Student: The target is a CcdB family protein from Enterobacterales. Where does our 90-residue minibinder sit on it?

Target sequence: MQYVVYRTKGKNPDFPLMVDITSDIIGRINRRLVIPLMPSERLNGSPIPKRLTPVLLLNGAEYVLMTHEAATVPHTALGEEFCNASYCKGVIKSAFNFLTDGID

Starting binder: NDSDVKLTAKFEIPDPKDEKKVPVIEVSSEDGSMAMGLEVKKDGSAIVGDQKVEIKKAKEVEKIVKKEIEKAKSLKDAKKIILEAVKKVN

Folding the sequences together gives this model.
């Protein structure tokens, strides 16, 4: 579901969480476009633009939206729902637009 | 530049006729570098960061938060401002 954050399935995933950004209008499709999330304490102050990789407060902890790592995954790669991040949709949209357009 | 970070709040308060939508508060920085927020559920409950609260008067919370959010420089500040606004209104 769009803007829902899921736990990543697998033994040792590169990213523990991912947010589905696939429009709900497209419906139930085999693959979902996702952006990974990484706990902010695991990042060492990378010089990546802050607008591209914003910090989101989710379930009481800070996560970096790894917009540069966006990918499509099979819907079966989405684990348990971690939270609904629809209240961050403006910043998530801005980050993805920045990735694709460079501005706005 | 942390000195350039300014937080704003956007409130989506639905038309009372639209019973399927709920109030949403999105707090974000103007430079797009950070966000948080909450959704006020139908039962009046919400989660602010990791704290569950009850929000009965979303428009009154909106007024206080819009005024105070300019003081925040971090998501921690924004969380405190929202929680204090809810406490003041309730």

Tutor: Along an exposed strand and a nearby helix. The backbone of binder S33 and A35 hydrogen-bonds to the target strand at V55 and L57, while binder M34, M36 and L75 cover those side chains. Binder V24, E26 and A35 meet the helix around target Y87, C88 and V91. Binder D2 and E12 form salt bridges with target K50 and K89, respectively. All structures and binding effects discussed here are computed, and none is measured.

Student: Each step edits the best design so far, the incumbent. What does M34L/L38F do?

Tutor: Both sit in binder strand 3, where M34 rests on target V55 and L38 grazes target Y87. The pair is expected to enhance affinity and becomes the incumbent. L34 and F38 keep those contacts, and binder L75 gains one with target E62. Less flexible hydrophobic side chains may settle the strand, though neither edit can be credited alone.

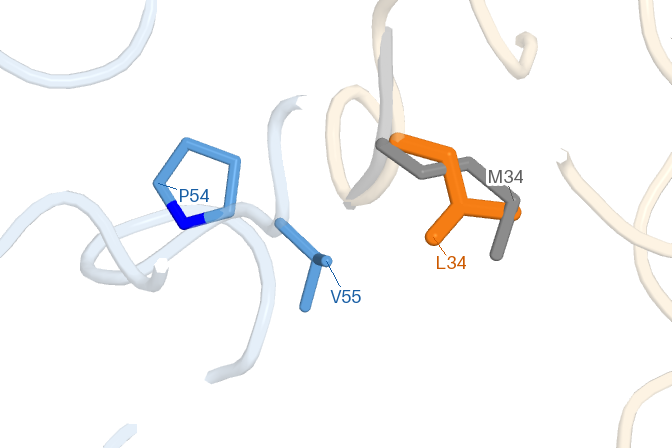
M34L beside target P54 and V55, with the old side chain gray, the new one orange and target residues blue. Here and below, any dashes link polar atoms that lie close in one sampled model; the description keeps to bonds found in a majority of the models.

Student: What about adding V5G/A58F?

Tutor: Binder V5, in a loop, and A58, in helix 1, have no lasting target contact. The modelled interaction gets stronger, so both edits carry forward. Neither new residue engages the target, but binder N1 now hydrogen-bonds to target E62, and binder K79 leans on target L57. The effect may be indirect, perhaps through a freer N-terminus or altered internal packing.

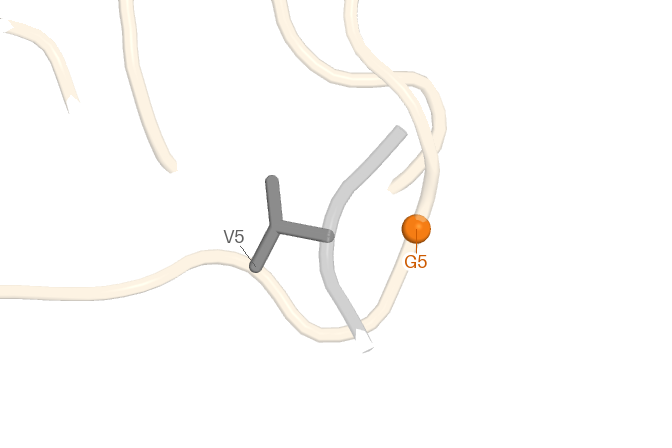
V5G, with no target residue near enough to draw.

Student: And S28I/D31Y?

Tutor: S28 in binder strand 2 skims target V91, and loop residue D31 skims target R51. This variant is predicted to bind far worse. It has no reliable bound arrangement, so crowding near V91 or losing an acid near R51 are only possibilities.

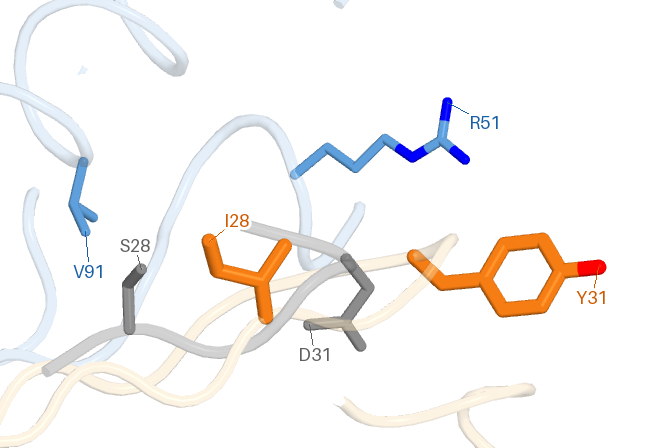
S28I/D31Y with target R51 and V91.

Student: How does L34N/G49F fare?

Tutor: Binder L34 covers target V55, while loop residue G49 lightly meets target L57, N59 and G60. The predicted loss is large, and the binder cannot be placed with confidence. Polar asparagine probably suits V55 poorly, and phenylalanine may not fit the loop.

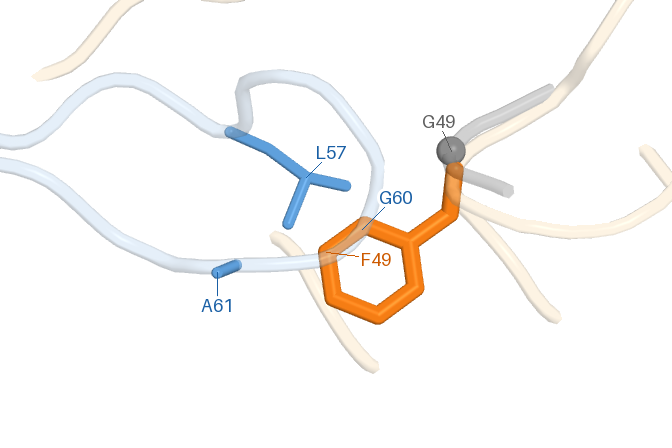
G49F laid onto the incumbent's pose, near target L57, G60 and A61.

Student: What happens with G32R/L75P?

Tutor: Binder loop residue G32 brushes target K50, R51, P54 and V91. L75, in binder helix 2, lies against target V55, L56, L57 and E62. The modelled interaction gets much weaker. R32 gains a salt bridge to target D104 and a hydrogen bond to target S94, but approaches the like-charged R51. P75 retains only L57, and binder N1, E26 and D50 lose contacts. Repulsion and a proline-disturbed helix plausibly outweigh the new bonds.

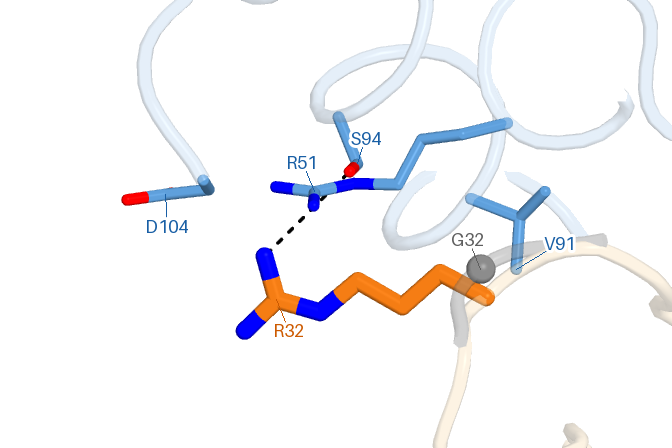
G32R among target R51, V91, S94 and D104.

Student: And M36N/L75W?

Tutor: M36, in binder strand 3, shares target L57 with binder L75, which also reaches target V55, L56 and E62. The step is predicted to be very damaging, leaving no trustworthy complex. Asparagine may strip away hydrophobic cover, while tryptophan may be too bulky.

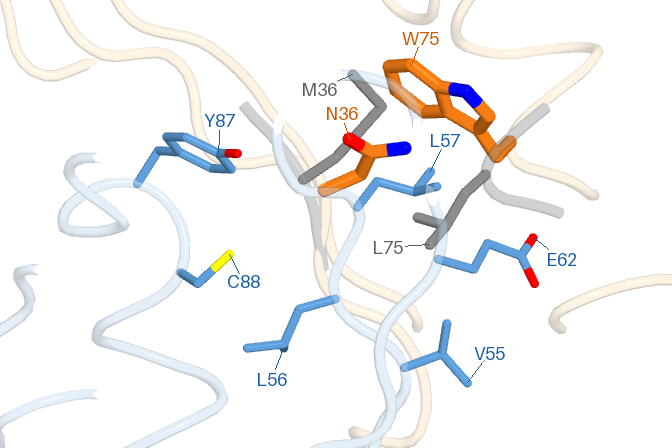
M36N/L75W with target V55, L56, L57, E62, Y87 and C88.

Student: What comes of S28F/F38W?

Tutor: Binder S28 and F38 make glancing contact with target V91 and Y87, respectively. These edits are expected to reduce affinity sharply. No dependable placement emerges, possibly because larger rings overfill the space between the binder's sheet and the target helix.

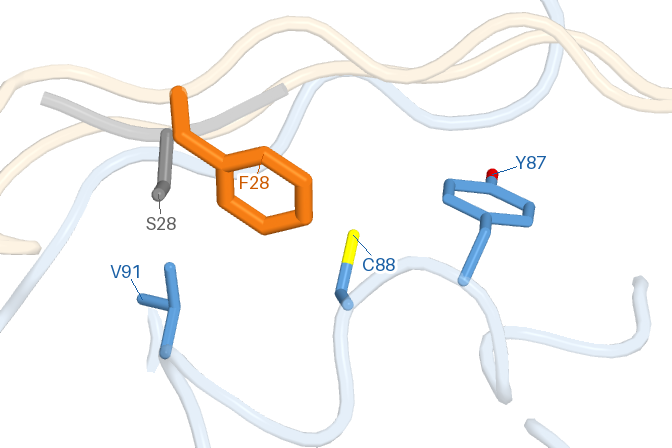
S28F near target Y87, C88 and V91.

Student: How about S33F/G37W?

Tutor: Binder loop residue S33 touches target K50 and pairs its backbone with target V55. G37, in binder strand 3, just reaches target Y87. There is a large predicted loss, with the binding geometry unresolved. Added bulk might hold the pairing strands apart.

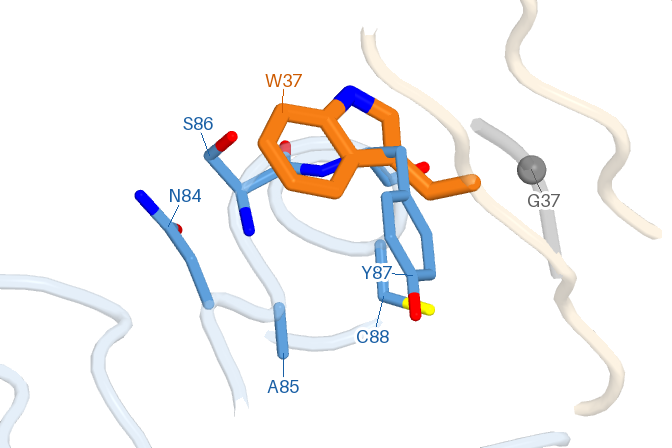
G37W overlaid on the incumbent's pose, with target N84, A85, S86, Y87 and C88.

Student: What does G37A/A46I do?

Tutor: Binder G37 sits lightly against target Y87, while A46, in binder strand 4, has no persistent target contact. Predicted binding is far worse, with no convincing docked structure. Even a methyl may be too much at position 37, or isoleucine may disturb the binder's fold.

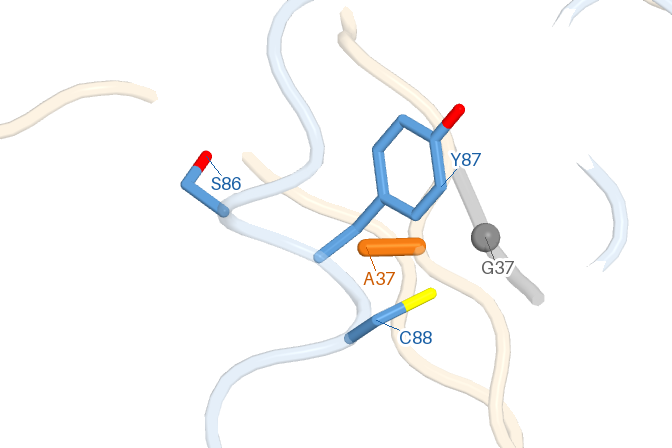
G37A placed on the incumbent's pose, beside target S86, Y87 and C88.

Student: And S33G/G37A?

Tutor: Binder S33 contacts target K50 and V55, and binder G37 borders target Y87. The modelled interaction weakens greatly, and the new contacts are uncertain. Glycine can still make backbone hydrogen bonds but may loosen the loop. G37A is shared with the previous step, which makes it suspect without isolating it.

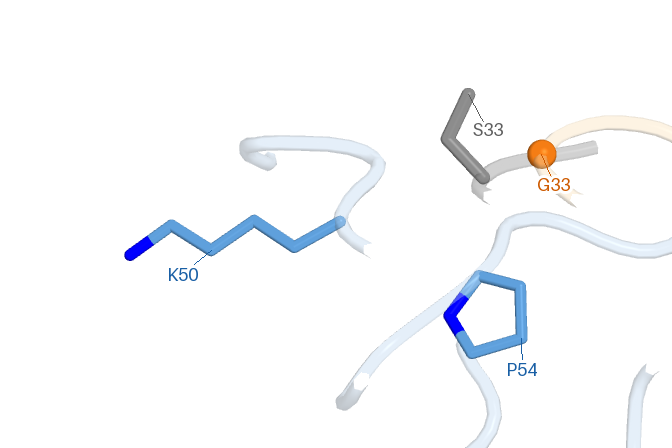
S33G next to target K50 and P54.

Student: What about E26I/G32V?

Tutor: In the incumbent, E26 on strand 2 rests against target Y87 and K89, and G32 skirts target K50, R51, P54 and V91. The pair is predicted to be highly damaging and yields no credible pose. Isoleucine removes a charge that may complement K89, and branched valine could strain the loop.

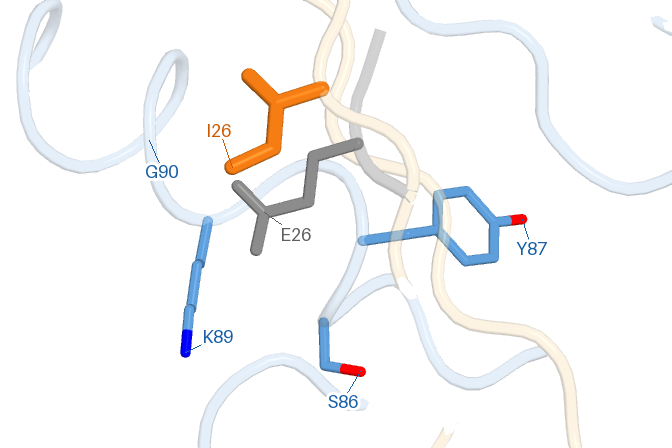
E26I superimposed on the incumbent's pose, with target S86, Y87, K89 and G90.

Student: How does D50K/K76Y turn out?

Tutor: Binder loop residue D50 lies on target G60, and K76 in binder helix 2 grazes target E62. Affinity is expected to fall steeply. The new lysine meets target N59 and the tyrosine meets target L57 and E62, but binder N1, E26 and K79 lose their contacts with target E62, K89 and L57, respectively. The tyrosine may displace useful neighbours, and it removes a positive charge near E62.

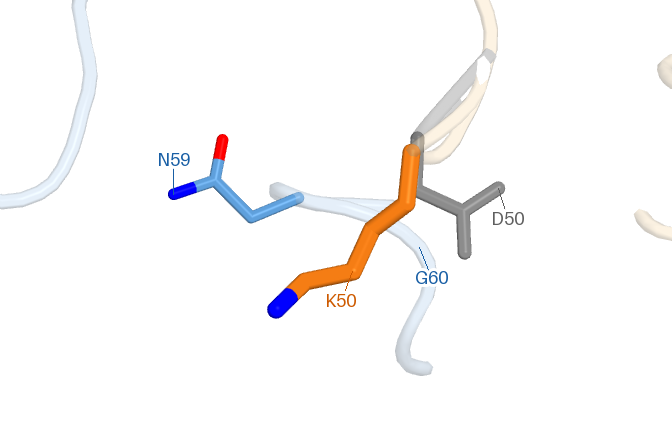
D50K beside target N59 and G60.

Student: And L75P/K76D?

Tutor: Binder L75 covers target V55, L56, L57 and E62, with binder K76 at the edge of E62. This design is predicted to bind much worse, and its position is unsettled. Proline probably distorts helix 2, while aspartate could repel E62.

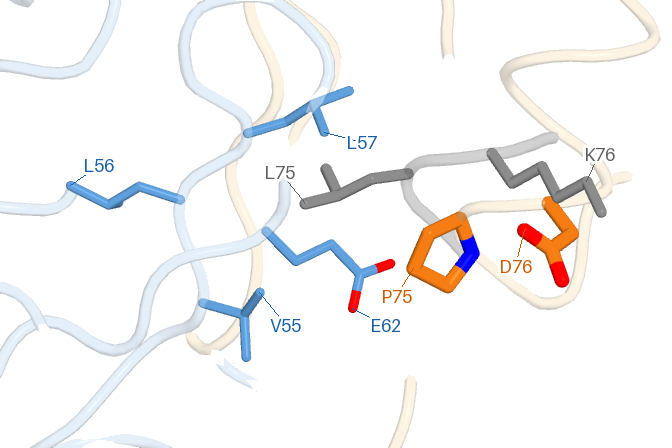
L75P/K76D with target V55, L56, L57 and E62.

Student: What follows from S28W/S33H?

Tutor: Binder S28 lies just by target V91, and binder S33 meets target K50 and V55. The result is a heavy predicted loss, without a reliable complex to inspect. Both serines give way to rings, so crowding is plausible.

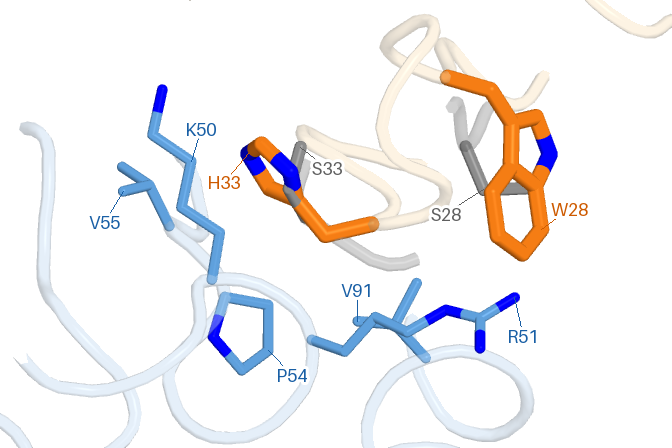
S28W/S33H amid target K50, R51, P54, V55 and V91.

Student: How about S33E/G49V?

Tutor: Binder S33 sits at target K50 and V55, while binder G49 brushes target L57, N59 and G60. The modelled interaction becomes far weaker, with no clear binding mode. Glutamate could attract K50, but any such benefit seems outweighed, perhaps by distortion of either loop.

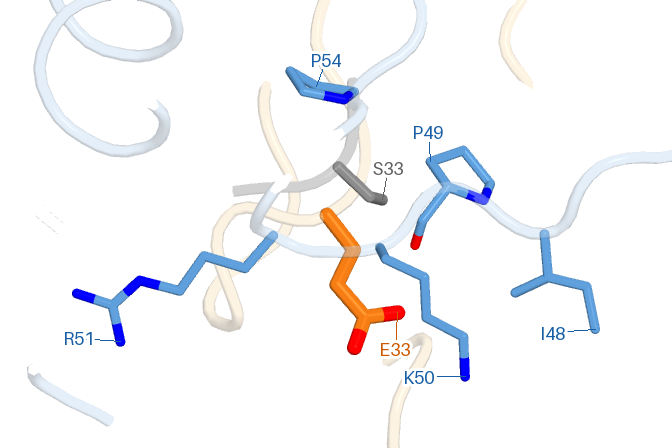
S33E with target I48, P49, K50, R51 and P54.

Student: What does G49S/K79R do?

Tutor: Binder G49 skims target L57, N59 and G60, and K79 in binder helix 2 presses on L57. This step is expected to reduce affinity, though less severely. S49 contacts L57 and hydrogen-bonds to the G60 backbone, while R79 scarcely reaches L57. Binder N1, L34 and L75 lose contacts with target E62, V55 and L56, respectively. The new bond may come at the cost of the wider fit.

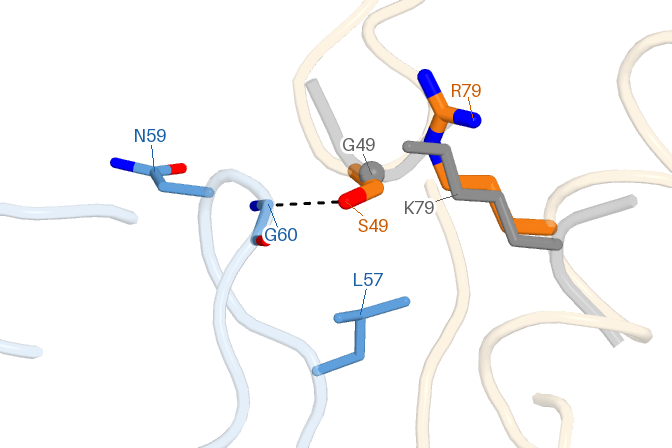
G49S/K79R near target L57, N59 and G60.

Student: And M36W/F38W?

Tutor: Binder M36 rests on target L57, and binder F38 grazes target Y87. The edits are predicted to be severely damaging, and no firm placement results. Two tryptophans on strand 3 may be more than the interface or the fold can hold.

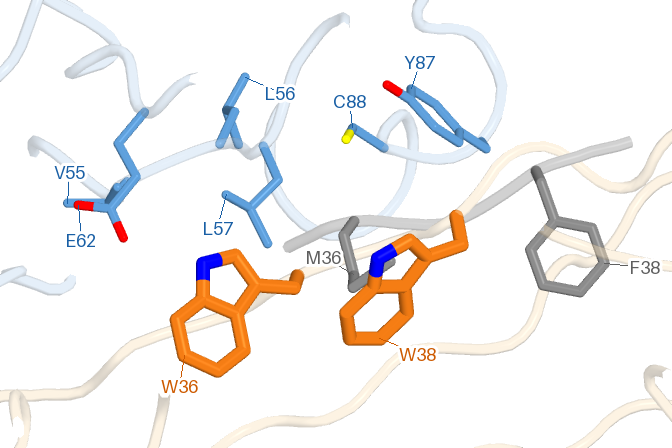
M36W/F38W with target V55, L56, L57, E62, Y87 and C88.

Student: Which design comes out best overall?

Tutor: The one carrying V5G/M34L/L38F/A58F. It is predicted to bind far better than the start, with a confidently modelled interface.

Final binder: NDSDGKLTAKFEIPDPKDEKKVPVIEVSSEDGSLAMGFEVKKDGSAIVGDQKVEIKKFKEVEKIVKKEIEKAKSLKDAKKIILEAVKKVN

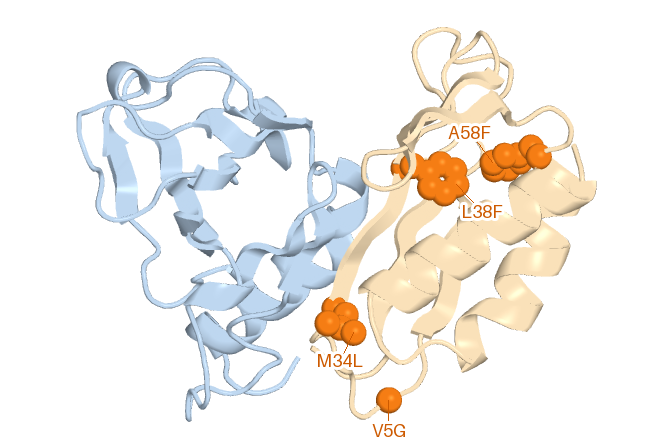
The final complex, with the target pale blue, the binder pale orange and side chains changed from the start as orange spheres.

Student: So what does this target want from a binder?

Tutor: The predictions favor backbone pairing from binder S33 and A35 to the target strand at V55 and L57, with hydrophobic cover from binder L34, M36 and L75, flanked by K79. At the target helix, they favor binder V24 and E26 against Y87, a small A35 against C88 and V91, and an acidic E12 opposite K89. Binder N1 and D50 add edge contacts with target E62 and G60.

They also favor keeping binder S28 and S33 as serines and G32, G37 and G49 as glycines, and avoiding asparagine at 34 or 36, tryptophan at 36, 38 or 75, and proline at 75. Since the edits came in pairs, these individual preferences remain inferences. Across the steps, a light contact is a poor guide to spare room, and new bonds that come with the loss of existing packing bring no predicted gain.